# A nanobody against a Pseudomonas DUF1652 protein

Let's begin with the surface the nanobody covered. On this DUF1652 domain-containing protein from Pseudomonas, a strand runs alongside helices, forming a patch of hydrophobic side chains bordered by charged ones.

Here is the target: MFLSALELRNIIENRFLPKRCECTLSPDLLMTIKVYADDQTDRLDLHVTGIDASALNGCREINELIDGLRDRQHPEVISPRRAIRAL

And here is the starting nanobody: QVQLQESGGGLVMTGGSLRLSCAVSGRTSDVGRYAWFRQAPGKEREFVSGMLFYSTKTYSADSVKDRFTISRDKTKNTVYLQMNSLKPEDTAVYYCAASSSLTLRLIKEEKAYDYWGQGTQVTVSS

A model of the two together, with the target as the first chain:
Amino acid sequence: MFLSALELRNIIENRFLPKRCECTLSPDLLMTIKVYADDQTDRLDLHVTGIDASALNGCREINELIDGLRDRQHPEVISPRRAIRAL
Amino acid sequence: QVQLQESGGGLVMTGGSLRLSCAVSGRTSDVGRYAWFRQAPGKEREFVSGMLFYSTKTYSADSVKDRFTISRDKTKNTVYLQMNSLKPEDTAVYYCAASSSLTLRLIKEEKAYDYWGQGTQVTVSS
């Protein structure tokens, strides 16, 4: 699937809603993705650079990228699923 | 930590085919890219083929471009190297490598890879 830089950035940014996401693309097709912790600070939950946008040739590749980036964000941030039993 | 373990090496005749496997275990969500390298006797280790975790697009050395194909099975956490039309000059120890980097730059450089397998011998005889 061929997408313009604007279309690609919009798709990726929308996948992180409700978190604010800034996706930028350099002239040599290297992409940076920033996902912010909240609307009131510039603290980042995710900051990835050097993504090869030329390899994002379709919906499958975009989905794989997004899924992998989400896996890098810690899935159990608040507490462990298995609480340690008091002994 | 990420562990890599190669298998599938062996002796094969010129013109034959062989498929190498690289089992990826540990914190596999940390891997951004995979590569195969090889080292022939008396030579430095050289890049063979590589890929990014999110794409089927591949990057190969010119000497193997139309003969070797890197691929990945996400469900099995396994990286493959399909080697076709093998030649005696393909004789080498083949290494699986991985890095957390998502960048295309330096994908061919061995210094850019943090995790390495122990290697598997491929011998091509005439």

Numbering runs sequentially along each chain and follows no antibody scheme. All the structures and outcomes you'll meet came from computation, and none was measured.

At the outset, CDR2 lay against the target's I51, L56 and L65, CDR3 followed the strand from V48 to D52, and CDR1 reached R72. Each variant added a mutation to the working design, the best so far, and was compared with it.

## The flanking loops

We started in CDR3 with L104->Y, where the leucine rested against the target's D52. The variant ranked higher and became the working design. Tyrosine kept that contact, and the binder's R105 gained a salt bridge to the target's D28, although contacts with the target's A55 and V48 were lost elsewhere. The ring may have reseated the loop.

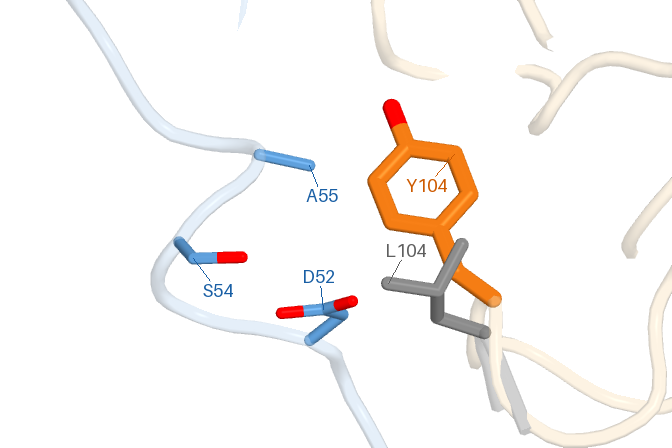
L104->Y near the target's D52, S54 and A55, with the old side chain gray, the new one orange and target residues blue. Each close-up shows one of several predicted models, with close polar atoms joined by dashes; the text counts only contacts that most of the models share.

Over in CDR1, G26->I replaced a glycine that shared a backbone hydrogen bond with the target's I78. This was predicted to be harmless but no improvement, so glycine stayed. Isoleucine found no lasting partner, and the binder's D30 lost its backbone bond to the target's R72. Apparently both bonds were dispensable.

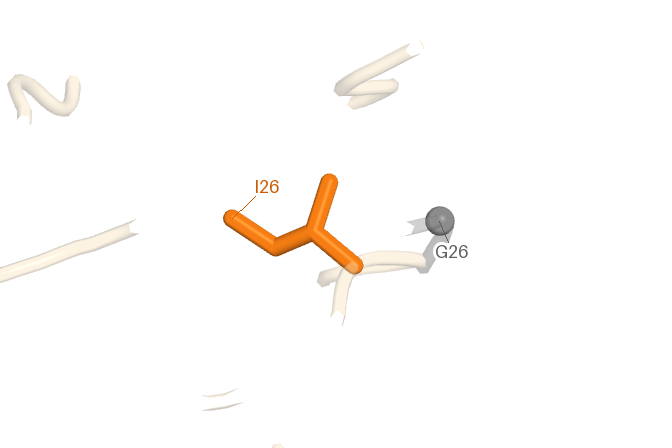
G26->I, with no target residue close enough to draw.

## CDR2 and the hydrophobic patch

Next came S55->F, at a serine that only brushed the target's A55 and E61. The variant ranked far lower. Phenylalanine reached the target's I51, A55, L56 and L65, but the nanobody shifted. The binder's Y54 had already occupied much of that surface, so the rings probably competed.

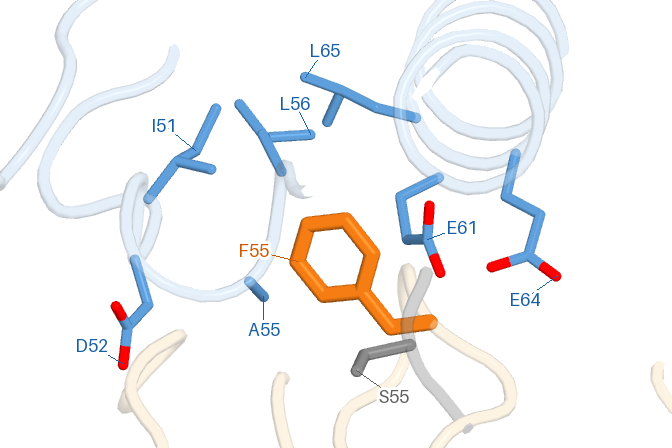
S55->F among the target's I51, A55, L56, E61 and L65.

The binder's L52 made only glancing contact with the target's D52 and A55, and we tried L52->E. The prediction was severely damaging, with no reliable placement of the nanobody. A carboxylate beside the target's aspartate would plausibly be repelled.

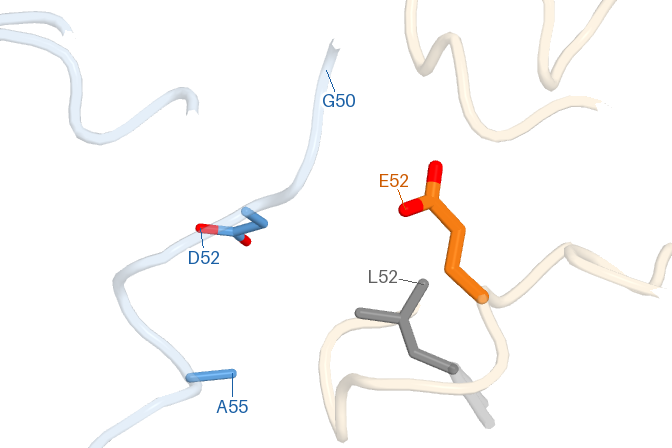
L52->E near the target's G50, D52 and A55.

What about Y54->E? This tyrosine lay against the target's I51, L56, E64 and L65 and hydrogen-bonded to the backbone of D52. The mutation was predicted to be very harmful, and the binding mode became uncertain. Glutamate presumably left the hydrophobic patch uncovered while bringing negative charge near the target's E64.

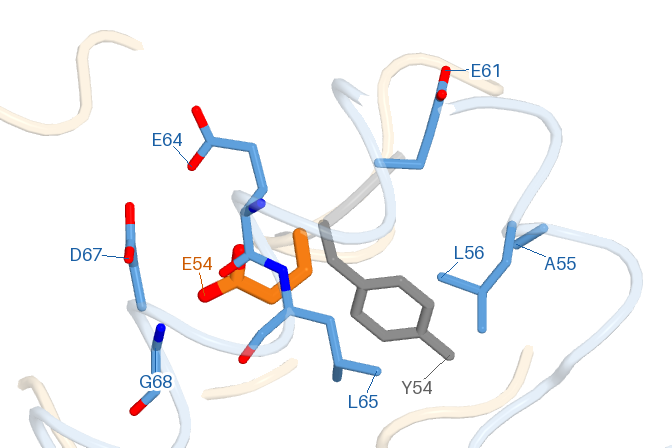
Y54->E beside the target's L56, E61, E64 and L65.

## Across CDR1 and CDR2

G32->A added a methyl group to a CDR1 glycine that grazed the target's R72. It ranked lower. Alanine touched R72 just as lightly, but while CDR2 gained contacts, the binder's L102 lost its hold on the target's I51 and D52. Perhaps glycine's size or flexibility let the loops settle together.

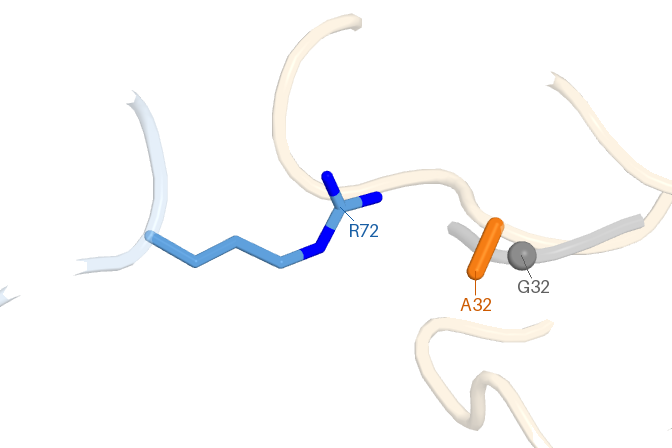
G32->A next to the target's R72.

With Y54->R, we returned to the tyrosine on the hydrophobic patch. This was predicted to be damaging. The nanobody adopted a different pose, with the arginine against the target's D71 and bonded to it through the backbone. A charged, flexible chain seemed unable to hold the ring's place.

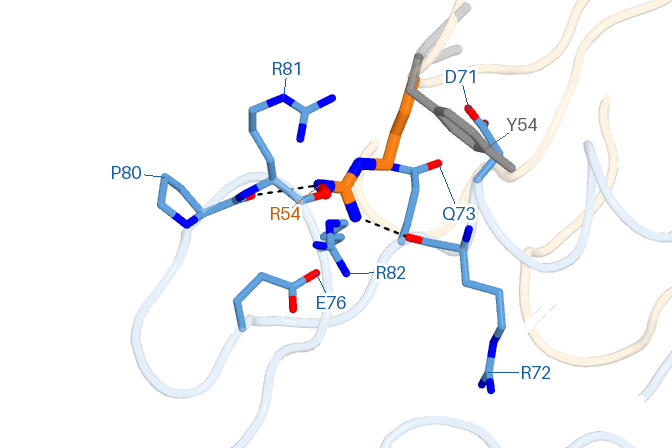
Y54->R near the target's D71, R72, Q73 and E76.

L52->H put a polar ring where leucine skimmed the target's D52 and A55. The variant ranked below the working design. Histidine pressed against D52 and CDR2 added contacts, but the binder's S29 and L102 lost backbone bonds to the target's R72 and D52, respectively. Taken with the glutamate result, this suggested that nonpolar leucine helped support the loops.

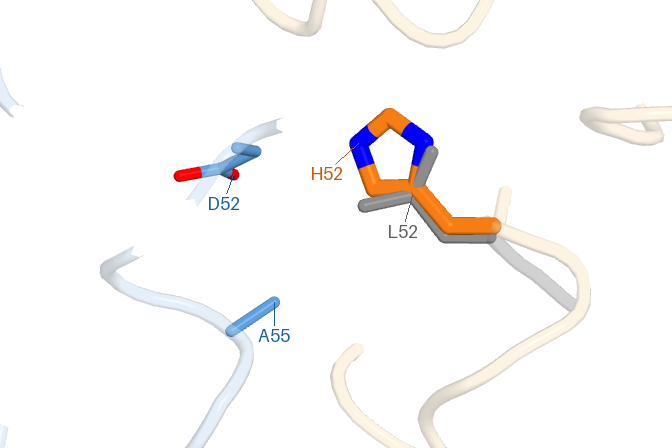
L52->H beside the target's D52 and A55.

In CDR1, S29 lay against the target's D71 and R72, with a backbone hydrogen bond to the latter. S29->F was predicted to be advantageous and was carried forward. The same partners remained, and the binder's Y54 added contact with the target's A55. Phenylalanine may have covered the arginine's long side chain better, though the contacts alone didn't establish that.

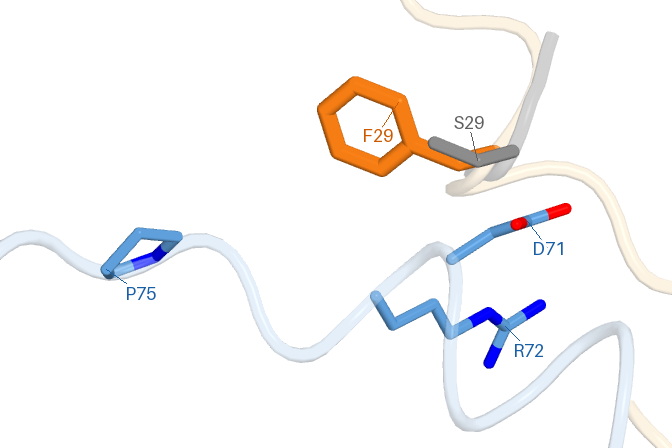
S29->F near the target's D71, R72 and P75.

## Around the target's helices

S55->R brought a positive charge to the serine at the fringe of the target's A55 and E61. It ranked much lower, and no dependable pose emerged. Despite the nearby glutamate, arginine was probably too bulky, as phenylalanine had seemed to be.

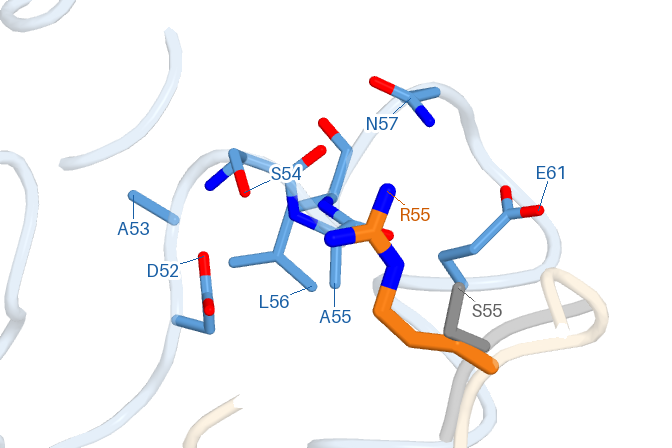
S55->R near the target's D52, A55, L56 and E61.

D30->E lengthened a CDR1 aspartate that scarcely met the target's R72. The ranking hardly moved, and we kept aspartate. Glutamate bonded to R72 through its backbone, which needs no particular side chain.

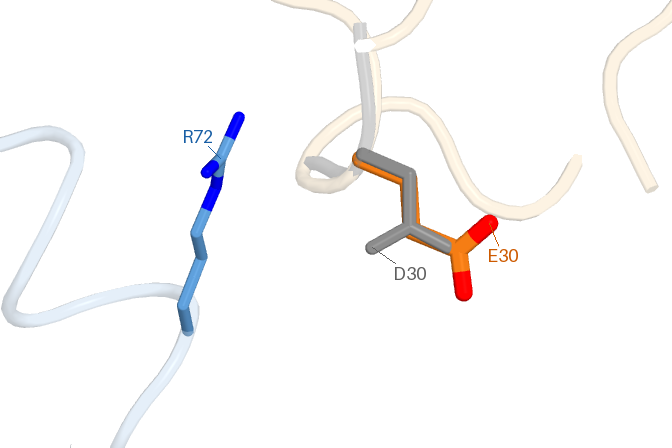
D30->E beside the target's R72.

We then tried Y54->R with F29 in place, the tyrosine now also touching the target's A55. Here it was predicted to be highly damaging, leaving no trustworthy pose. Again, charge appeared ill suited to the hydrophobic patch.

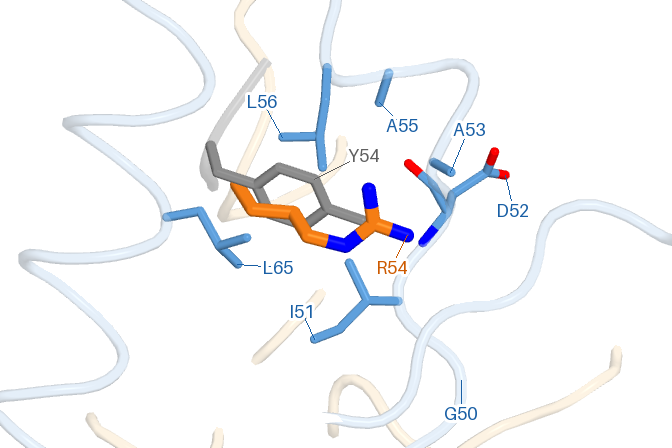
Y54->R near the target's I51, D52, A55, L56 and L65.

Y54->W offered a larger aromatic ring for the same patch and removed tyrosine's hydroxyl. This variant ranked far lower. Tryptophan kept the packing partners and added the target's E61, to which the binder's S55 and T56 also gained hydrogen bonds. But the bond to the target's D52 backbone was gone, suggesting that the site needed tyrosine's particular shape and hydroxyl.

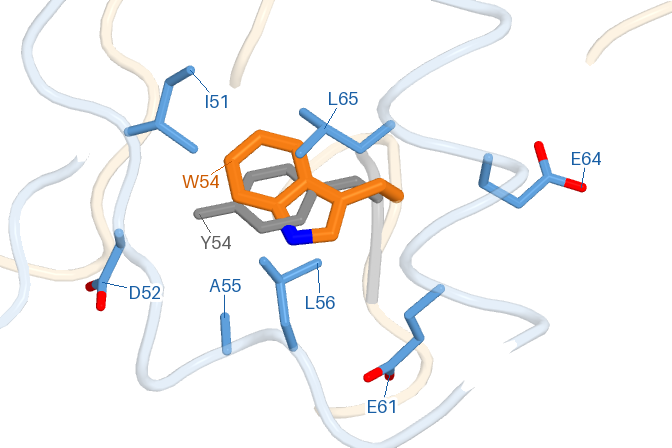
Y54->W among the target's I51, D52, L56, E61 and L65.

S55->A trimmed the serine that lightly touched the target's A55 and E61. It was predicted to be helpful and joined the working design. The contacts were unchanged and didn't explain the gain, though a small side chain without a hydroxyl may have sat more easily there.

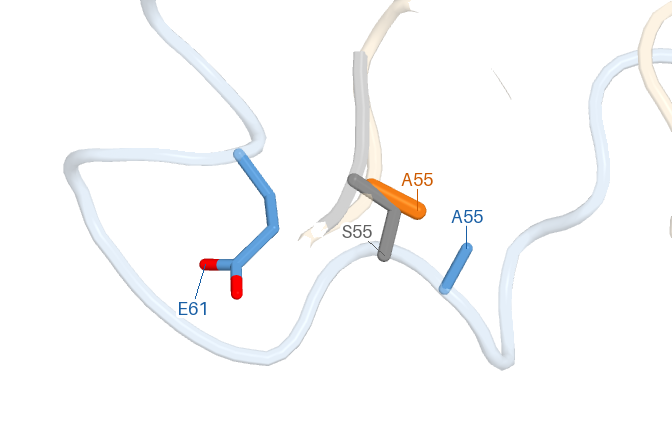
The binder's S55->A beside the target's A55 and E61.

## The strand edge and the rim

In CDR3, L102 rested on the target's I51 and shared a backbone hydrogen bond with D52. L102->T was predicted to be strongly harmful. The nanobody had no convincing placement, probably because the shorter, more polar threonine couldn't cover I51 and steady the backbone pairing.

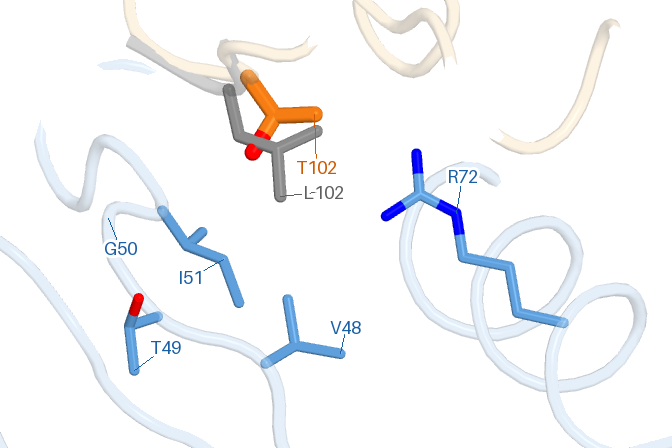
L102->T near the target's V48, G50, I51 and R72.

T56->S removed a methyl group from a CDR2 threonine that touched and hydrogen-bonded to the target's E61. This was predicted to be tolerated, without benefit, so threonine remained. Serine lost the packing but kept the bond, suggesting that the methyl mattered little.

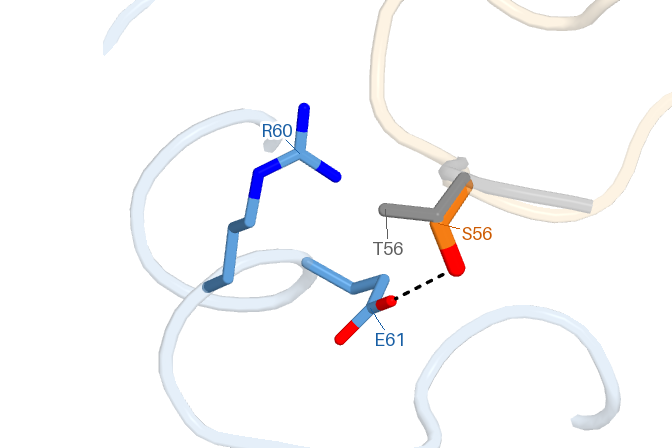
T56->S next to the target's R60 and E61.

We revisited D30->E with alanine now at binder position 55, the aspartate still just grazing the target's R72. It ranked about level and wasn't kept. Glutamate stayed equally peripheral, although the binder's F29 picked up contact with the target's D71.

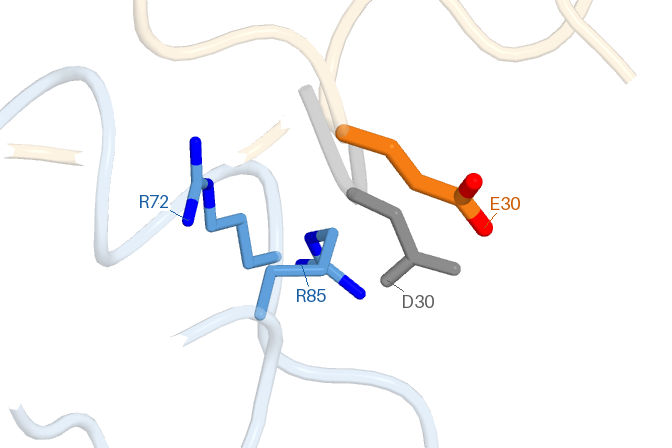
D30->E near the target's R72 and R85.

## What this target wants

The best design carried L104->Y + S29->F + S55->A. It ranked far higher than the start, with a moderately confident predicted interface.

Here is its sequence: QVQLQESGGGLVMTGGSLRLSCAVSGRTFDVGRYAWFRQAPGKEREFVSGMLFYATKTYSADSVKDRFTISRDKTKNTVYLQMNSLKPEDTAVYYCAASSSLTYRLIKEEKAYDYWGQGTQVTVSS

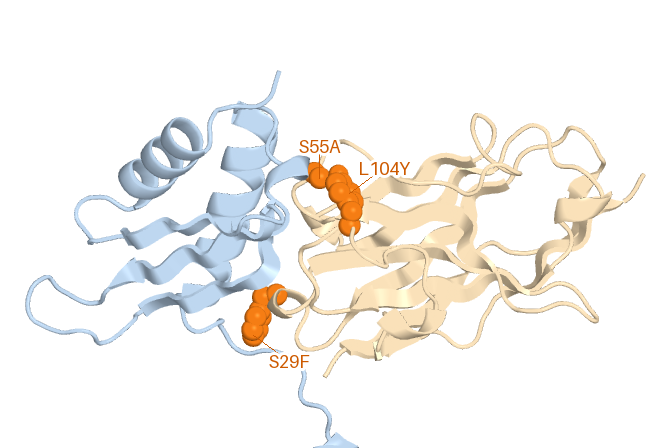
The final complex, with the target pale blue, the binder pale orange and the side chains that differ from the start as orange spheres.

So what did the predictions favor? At the center, they favored tyrosine at binder position 54, covering the target's I51, A55, L56, E64 and L65 and bonding to the D52 backbone. Beside it, the binder's F53, never varied, lay on the target's L65 and G68. Position 55 did best small and nonpolar, position 52 as leucine and position 32 as glycine.

Along the strand, they favored a hydrophobic leucine at binder position 102, over the target's I51, and tyrosine at 104. Both joined the binder's T103 in hydrogen-bonding to the target's D52, while R105 paired with the target's D28. At the rim, phenylalanine at binder position 29 suited the target's R72 and E76, and either threonine or serine at 56 served E61.

The changes to avoid, by these predictions, were charge or a larger ring at binder position 54, bulk at 55, polar replacements at 52 and 102, and even a methyl at 32. New contacts alone were a poor guide, since several variants gained them and still ranked lower.